# Fitting a nanobody to strands and loops on an integrase-like domain

How does a binder grip a surface where greasy side chains sit beside hydroxyls and flexible, charged arginines? It has to cover the nonpolar parts without stranding polar groups that would otherwise bond to water. That is the problem posed by a cod (Gadus morhua) protein annotated as containing a murine leukemia virus integrase C-terminal domain.

Target sequence: AESPEPSRRNPTHGFQPGDMIMLKSLNPNVLLPRWQGPIQVLLTTRTAVKLQGKPEWIHASRCRPAPPEEESTNASDGPPLP

Starting nanobody: QVQLVEYGGGSVQAGGYLRLSCVASGSSIIDYVLGWYRQAPGKERELVASINPSGTTFYADSVKGRFTISRDNAKNTVYLQMNSLKPEDTAVYYCAAFDDDDPSIEYWGQGTQVTVSS

Predicted complex (target, then binder):
């Protein structure tokens, strides 16, 4: 048989393996929103990422790009703002 | 349902090479993120290389430049070319496939032993 066609479904996100991201905490104690990172992306699927040090797949909606190293305001625990 | 079987493991001298194959059956792998993992005795299983449905690859720093992952969707097969092998590459190598839409759907092969002697 001939080669199967590749998937035509577009990813829901633009993260790539090797990218550094910030991960939104899902702490049930909702004191303040928290972000963890930077964390390296190891694998991606159309909807999710696998992160260094995390055993589960993480939905891309919980991820944001990590801030640049030379950012003047990057001392906080928060994610980078657009 | 996907079944994965690894081939190509064995013993080789340091500086040598091996090519691993992982043949899938049951369903096409075209929409799966594919990976090679390894586990040495007493250590945690670690990602070695991966390739997604669009052909984008990732390599662990310890193997970058020496190992190459590739896929042949027509043969339902993923490969790992391992060059310049070192004793620290000694491990059981596992093939894995993750569904691109729901990666909690995952399949693993039985593993193949790679032994690199100095």
């Amino acid at each position: 048989a001939e080669s199967p066609e590749p998937s035509r479904r577009n990813p829901t996100h633009g993260f790539q393996p090797g990218d550094m991201i910030m991960l939104k905490s899902l702490n049930p104690n909702v004191l303040l929103p928290r972000w963890q990172g930077p964390i390296q992306v190891l694998l991606t699927t159309r909807t999710a990422v696998k992160l260094q040090g995390k055993p589960e797949w993480i939905h891309a909606s919980r991820c944001r790009p990590a801030p640049p190293e030379e950012e003047s305001t990057n001392a906080s625990d928060g994610p980078p703002l657009p | 349902q996907v079944q994965l079987v690894e081939y190509g493991g064995g013993s080789v001298q340091a500086g040598g090479y091996l090519r691993l194959s992982c043949v899938a059956s049951g369903s096409s792998i075209i929409d799966y993120v594919l990976g090679w993992y390894r586990q040495a005795p007493g250590k945690e299983r670690e990602l070695v290389a991966s390739i997604n449905p669009s052909g984008t690859t990732f390599y662990a720093d310890s193997v970058k430049g020496r190992f190459t992952i590739s896929r042949d969707n027509a043969k339902n097969t993923v490969y790992l070319q391992m060059n310049s092998l070192k004793p620290e590459d000694t491990a059981v190598y596992y093939c894995a496939a993750f569904d691109d839409d729901d990666p909690s759907i995952e399949y693993w092969g039985q593993g193949t032993q790679v032994t690199v002697s100095s």

Every structure and every effect on binding here comes from computation, with nothing measured. Residues are numbered sequentially along each chain, without an antibody numbering scheme. Each design changes the nanobody that leads at that point, called the incumbent.

## The CDR3 and CDR1 contacts

Can proline stand in for an aromatic ring? F98P replaces CDR3's Phe98, which lies against target Leu43 and Trp57. The design ranks lower, and the model cannot place it with confidence. Proline probably covers too little of this hydrophobic patch, and it also restricts the backbone.

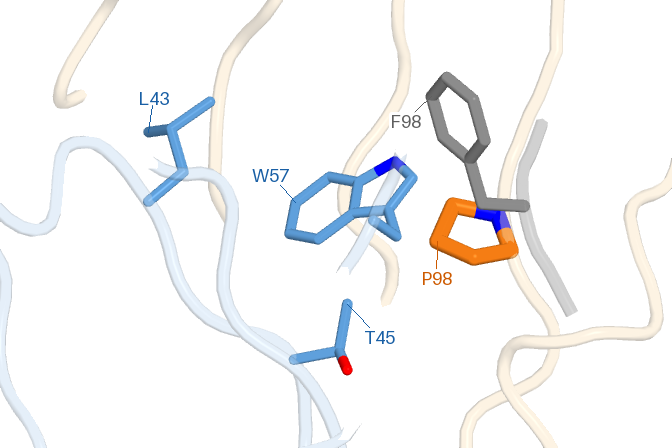
F98P beside target Leu43, Thr45 and Trp57, with the old side chain gray, the new one orange and target residues blue. Here and below, any dashes link polar atoms that lie close in one sampled model; the text counts only contacts that most of the models share.

What happens when I30G strips away a CDR1 side chain resting on target Pro4, Glu5 and Pro6? The ranking hardly moves. Gly30 only grazes target Arg8, and binder Asp31 loses a hydrogen bond to target Ser7, suggesting that these contacts contribute little. The starting nanobody remains the incumbent.

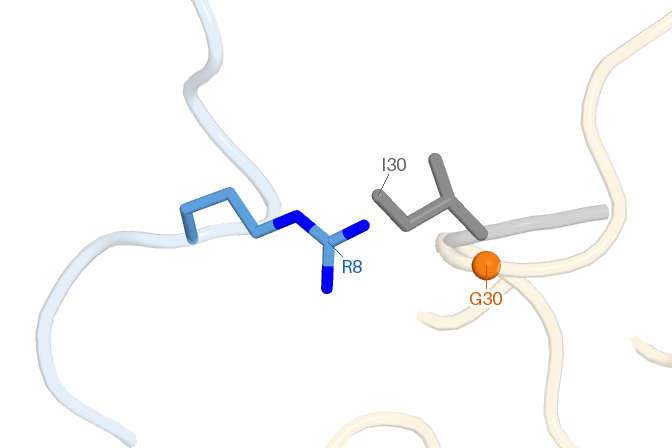
I30G near target Arg8, with the old binder laid onto the new pose.

## The CDR2 face

How does a charge fare where Phe58 covers target Pro17, Gly18 and Leu42? F58D ranks far higher and becomes the incumbent. Asp58 keeps only Pro17, while binder Pro103 gains contact with target Ala48. The contacts do not explain so large a gain.

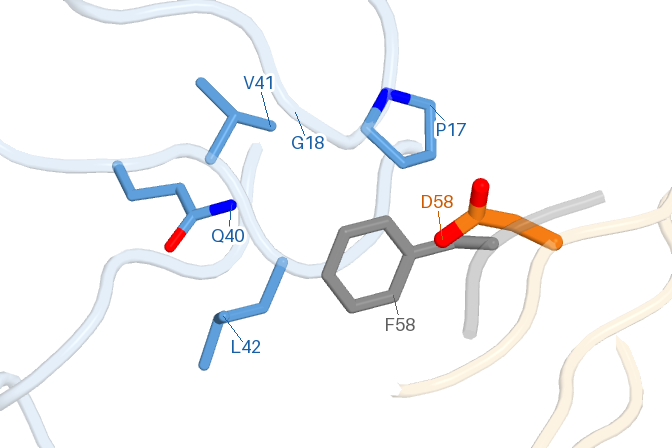
F58D with target Pro17, Gly18, Gln40 and Leu42.

Does T56N matter, given that Thr56 has no steady partner on the target? It scores level with the incumbent and is not kept. Asn56 finds no partner either, so one free polar group has apparently replaced another.

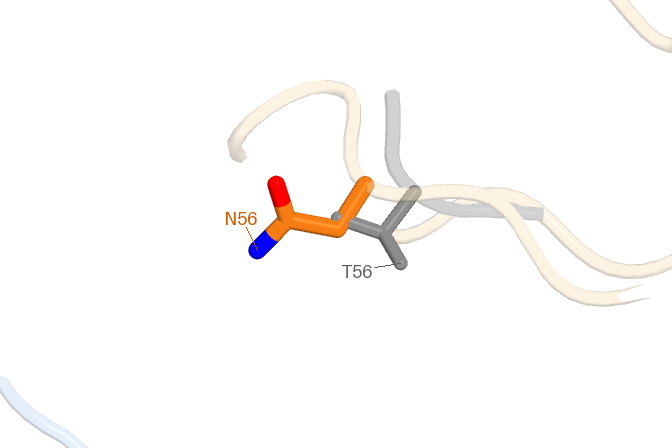
T56N, with no target residue close enough to draw.

What if P53I replaces a proline touching target Arg8, while D58F restores the ring where aspartate touches target Pro17? The pair is predicted to bind better, and both changes carry forward.

The pose shifts. Ile53 meets target Pro6, and Phe58 spreads over Pro17, Gly18, Gln40 and Leu42. Binder Asp31 gains a salt bridge to target Arg8, and binder Ser50 a hydrogen bond to the target's Leu42 backbone. Since this incumbent differs from the start only by P53I, isoleucine evidently improves on proline when Phe58 is present.

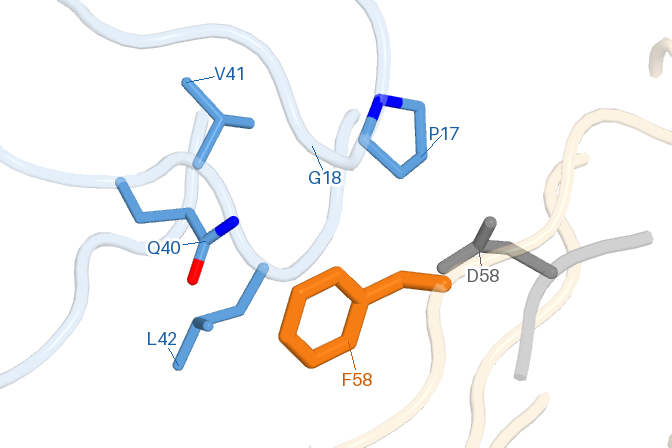
D58F with target Pro17, Gly18, Gln40 and Leu42.

## Around the target's arginines

How much is Asp31's salt bridge to target Arg8 worth? D31N removes the charge, and the design is about as likely to bind, by the model. Asn31 has no lasting target contact, so the bridge seems dispensable, perhaps because water competes for both partners. The incumbent stays.

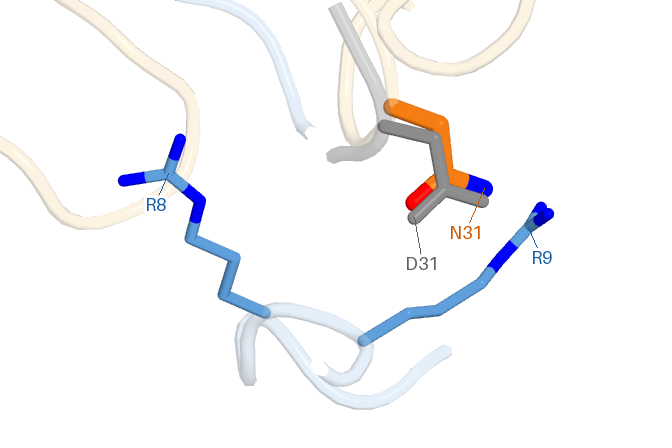
D31N near target Arg8 and Arg9.

Does the same hold for D101Y, which replaces the CDR3 aspartate paired with target Arg46? This change is expected to reduce affinity. Tyr101 still leans on Arg46, but a neutral ring apparently cannot make up for the charge pairing.

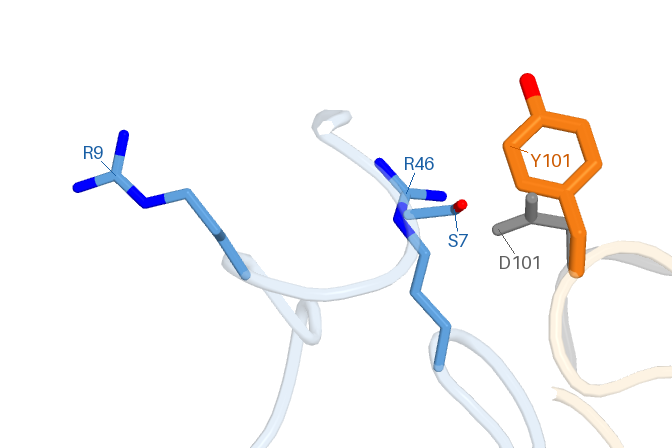
D101Y near target Ser7, Arg9 and Arg46.

## Across CDR2 and CDR3

Consider F58V together with P103T. Phe58 covers target Pro17, Gly18, Gln40 and Leu42, while Pro103 nestles against Thr45 and Trp57 and hydrogen-bonds to Trp57 through its backbone. How do these small branched residues do? They score far below the incumbent. Val58 reaches only Leu42, and Thr103 keeps its packing but lacks the hydrogen bond. Either loss could be responsible.

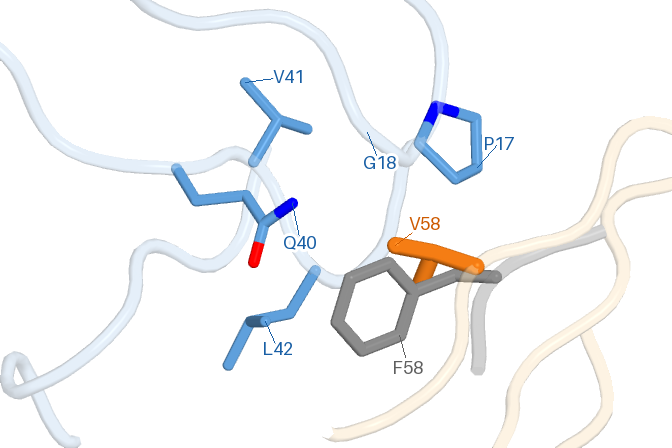
F58V with target Pro17, Gly18, Gln40 and Leu42.

Asn52 hydrogen-bonds to target Gln16 and Thr44, so what follows when N52D keeps its shape but adds a charge? The design ranks much lower. Asp52 makes neither bond and merely brushes target Arg8. A likely reason is that the amide can donate hydrogen bonds, whereas a carboxylate only accepts them.

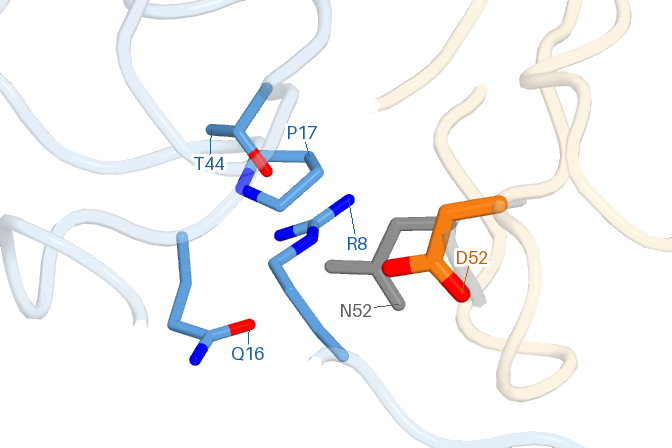
N52D among target Arg8, Gln16, Pro17 and Thr44.

What about pairing F58L, at the ring spanning target Pro17 and Leu42, with D101G, at the salt bridge to target Arg46? Predicted binding is far worse. Leu58 holds Pro17 and Leu42 but gives up Gly18 and Gln40, while Gly101 scarcely reaches target Thr47. The missing bridge fits the D101Y result, though the two changes cannot be separated here.

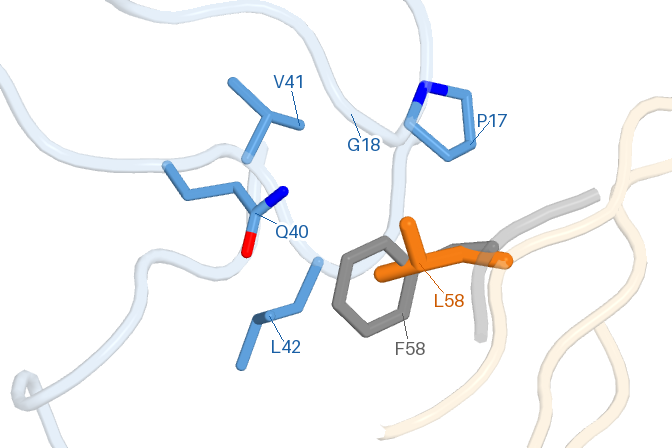
F58L with target Pro17, Gly18, Gln40 and Leu42.

Can a longer amide take over Asn52's bonds to target Gln16 and Thr44? N52Q scores below the incumbent, though less severely than N52D. Gln52 still bonds to Thr44 and touches Pro17, but misses Gln16, and binder Thr56 loses its own bond to Gln16. The extra length probably disturbs the local fit.

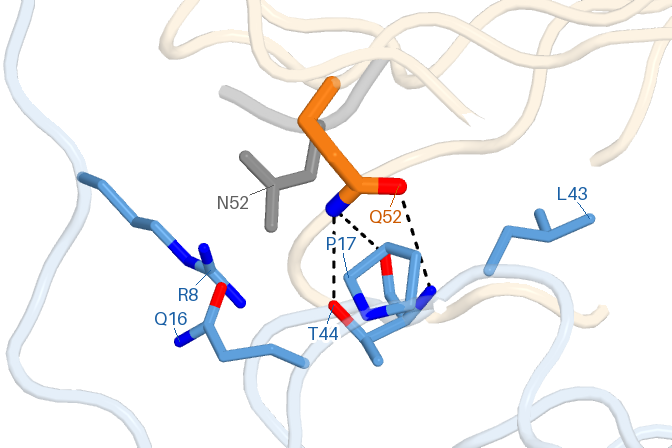
N52Q among target Gln16, Pro17, Leu43 and Thr44.

And if N52Y offers a hydroxyl on a ring in place of the amide bonded to target Gln16 and Thr44? The design is far less likely to bind, by the model, and no reliable pose emerges. Together, the three replacements suggest that this spot needs a compact, neutral hydrogen-bonding group.

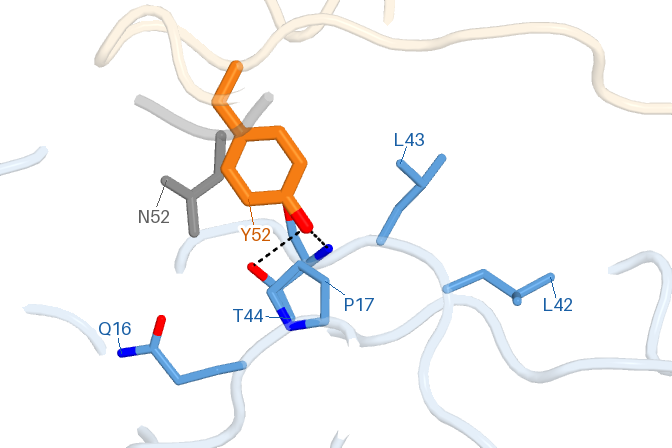
N52Y near target Gln16, Pro17, Leu43 and Thr44.

Ile53 rests on target Pro6, so how does the larger hydrophobic surface of I53W fare? It ranks far lower. Trp53 contacts target Pro11 instead, which suggests that its bulky ring cannot settle where isoleucine does.

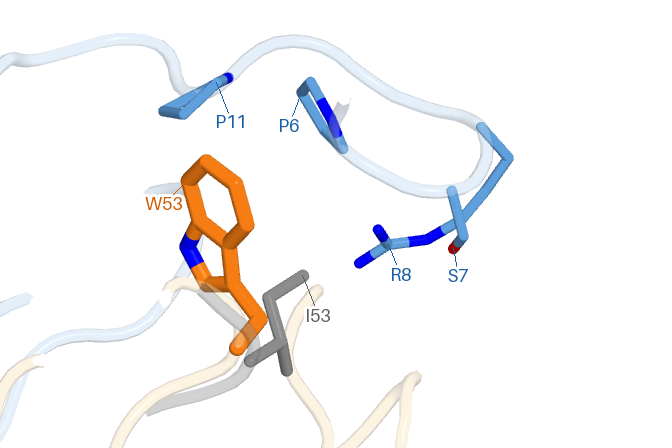
I53W with target Pro6, Ser7, Arg8 and Pro11.

What comes of neutralizing two CDR3 aspartates? D99I replaces one that skims target Thr45, and D101Q the one paired with target Arg46. The design is predicted to bind worse. Ile99 finds no stable partner, Gln101 only grazes target Arg8, and binder Asp100 loses a backbone-to-backbone bond with Arg46. The weakened hold on Arg46 is a plausible cause, although D99I may contribute.

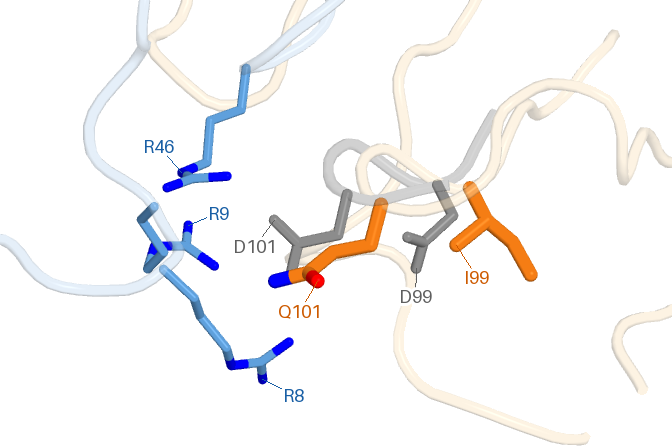
D101Q and D99I near target Arg8, Arg9 and Arg46.

## The rim and center of the interface

In the shifted pose, Thr56 hydrogen-bonds to target Gln16 and presses against Gln16 and Pro17. What does removing its methyl group with T56S do? The change is expected to enhance affinity, making this the new incumbent. Ser56 retains the hydrogen bond and the Pro17 contact, although binder Asn52 lets go of Gln16. The smaller residue may sit more comfortably, but the contacts show no clear gain.

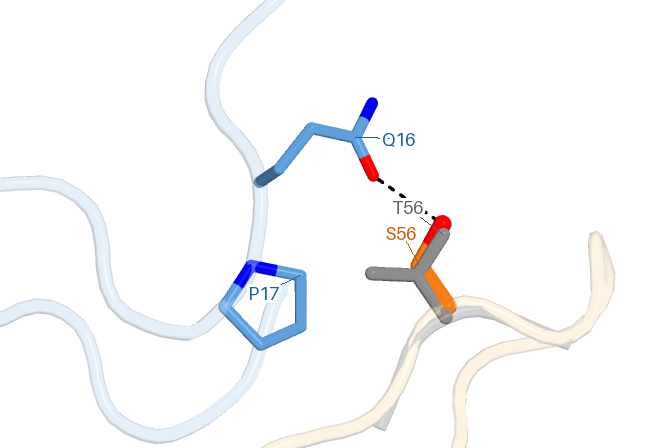
T56S beside target Gln16 and Pro17.

Val33 in CDR1 sits on target Leu43 and Thr45, so what does one more carbon bring? V33L scores well below the incumbent. Leu33 trades Thr45 for Trp57, and binder Ser50 and Phe98 both lose contact with Leu43. The longer side chain seems to crowd out its neighbors.

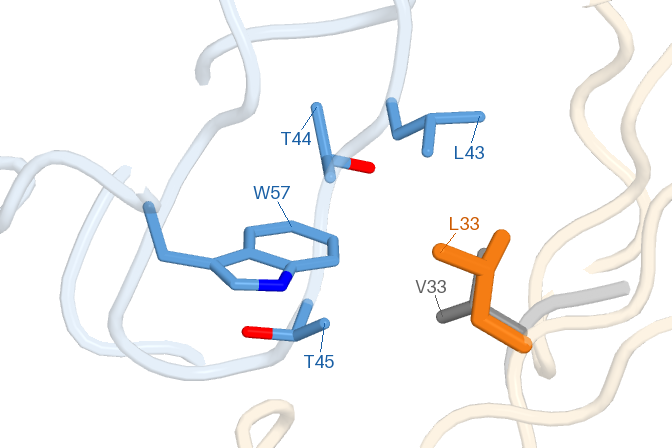
V33L with target Leu43, Thr44, Thr45 and Trp57.

Ile53 now only brushes target Arg8, and Ile105 has no consistent target contact. How does a design with I53P and I105T compare? It ranks far lower. The new residues touch the target no more than the old, yet binder Val33 loses target Leu43, Asn52 loses Thr44 and Ser56 loses Pro17. Proline may reshape CDR2, in keeping with the earlier comparison at position 53, but I105T could share the blame.

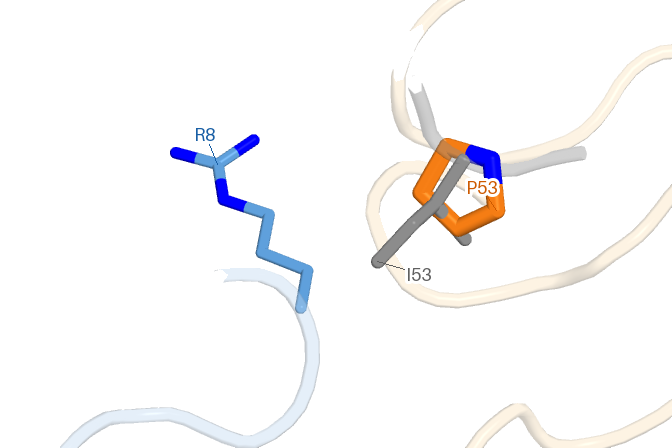
I53P near target Arg8.

Does D31N behave differently in this incumbent, where Asp31 makes only glancing contact with target Ser7 and Arg8? Predicted binding is again essentially unchanged, and the change is not kept. Asn31 just skims target Pro6 and Ser7, as befits a peripheral position.

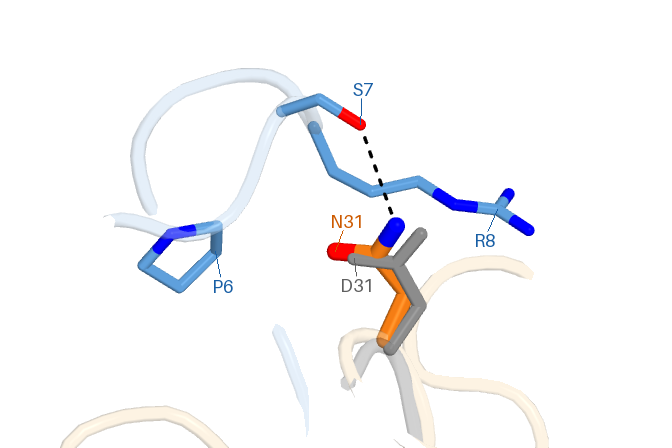
D31N near target Pro6, Ser7 and Arg8.

## What this target asks of a binder

The best design carries P53I and T56S, with Phe58 restored. It ranks far higher than the start, and its modelled interface is moderately confident.

Final nanobody: QVQLVEYGGGSVQAGGYLRLSCVASGSSIIDYVLGWYRQAPGKERELVASINISGSTFYADSVKGRFTISRDNAKNTVYLQMNSLKPEDTAVYYCAAFDDDDPSIEYWGQGTQVTVSS

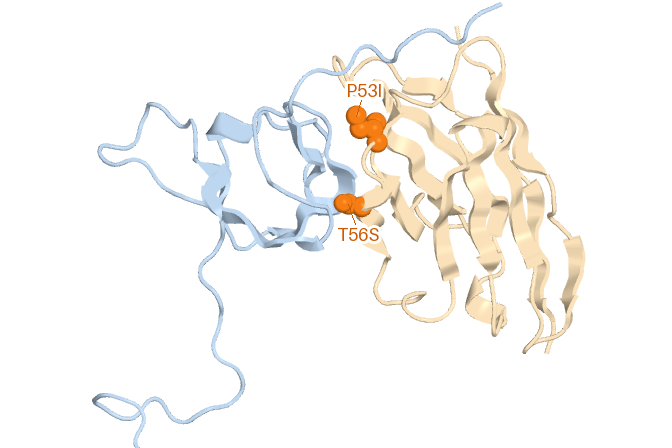
The final complex, with the target pale blue, the binder pale orange and side chains that differ from the start as orange spheres.

The predictions favor a snug hydrophobic center on target Leu42, Leu43, Thr45 and Trp57, covered by binder Val33, Leu47, Phe98 and Pro103. Position 33 appears to need a compact side chain, and position 98 does better with a ring than with proline. Phe58 extends this cover to target Pro17, although aspartate's strong showing in the earlier pose means an aromatic is not always required.

Around that center, they favor a short amide at binder position 52 for target Thr44, a small hydroxyl at 56 for target Gln16, and a negative charge at 101 for target Arg46, which binder Asp100 also holds through the backbone. Position 53 prefers isoleucine to proline or tryptophan despite little direct contact, while 30 and 31 tolerate the changes tried. By the model, the things to avoid are extra bulk at 33, 52 or 53, a negative charge at 52, and the loss of the salt bridge to Arg46.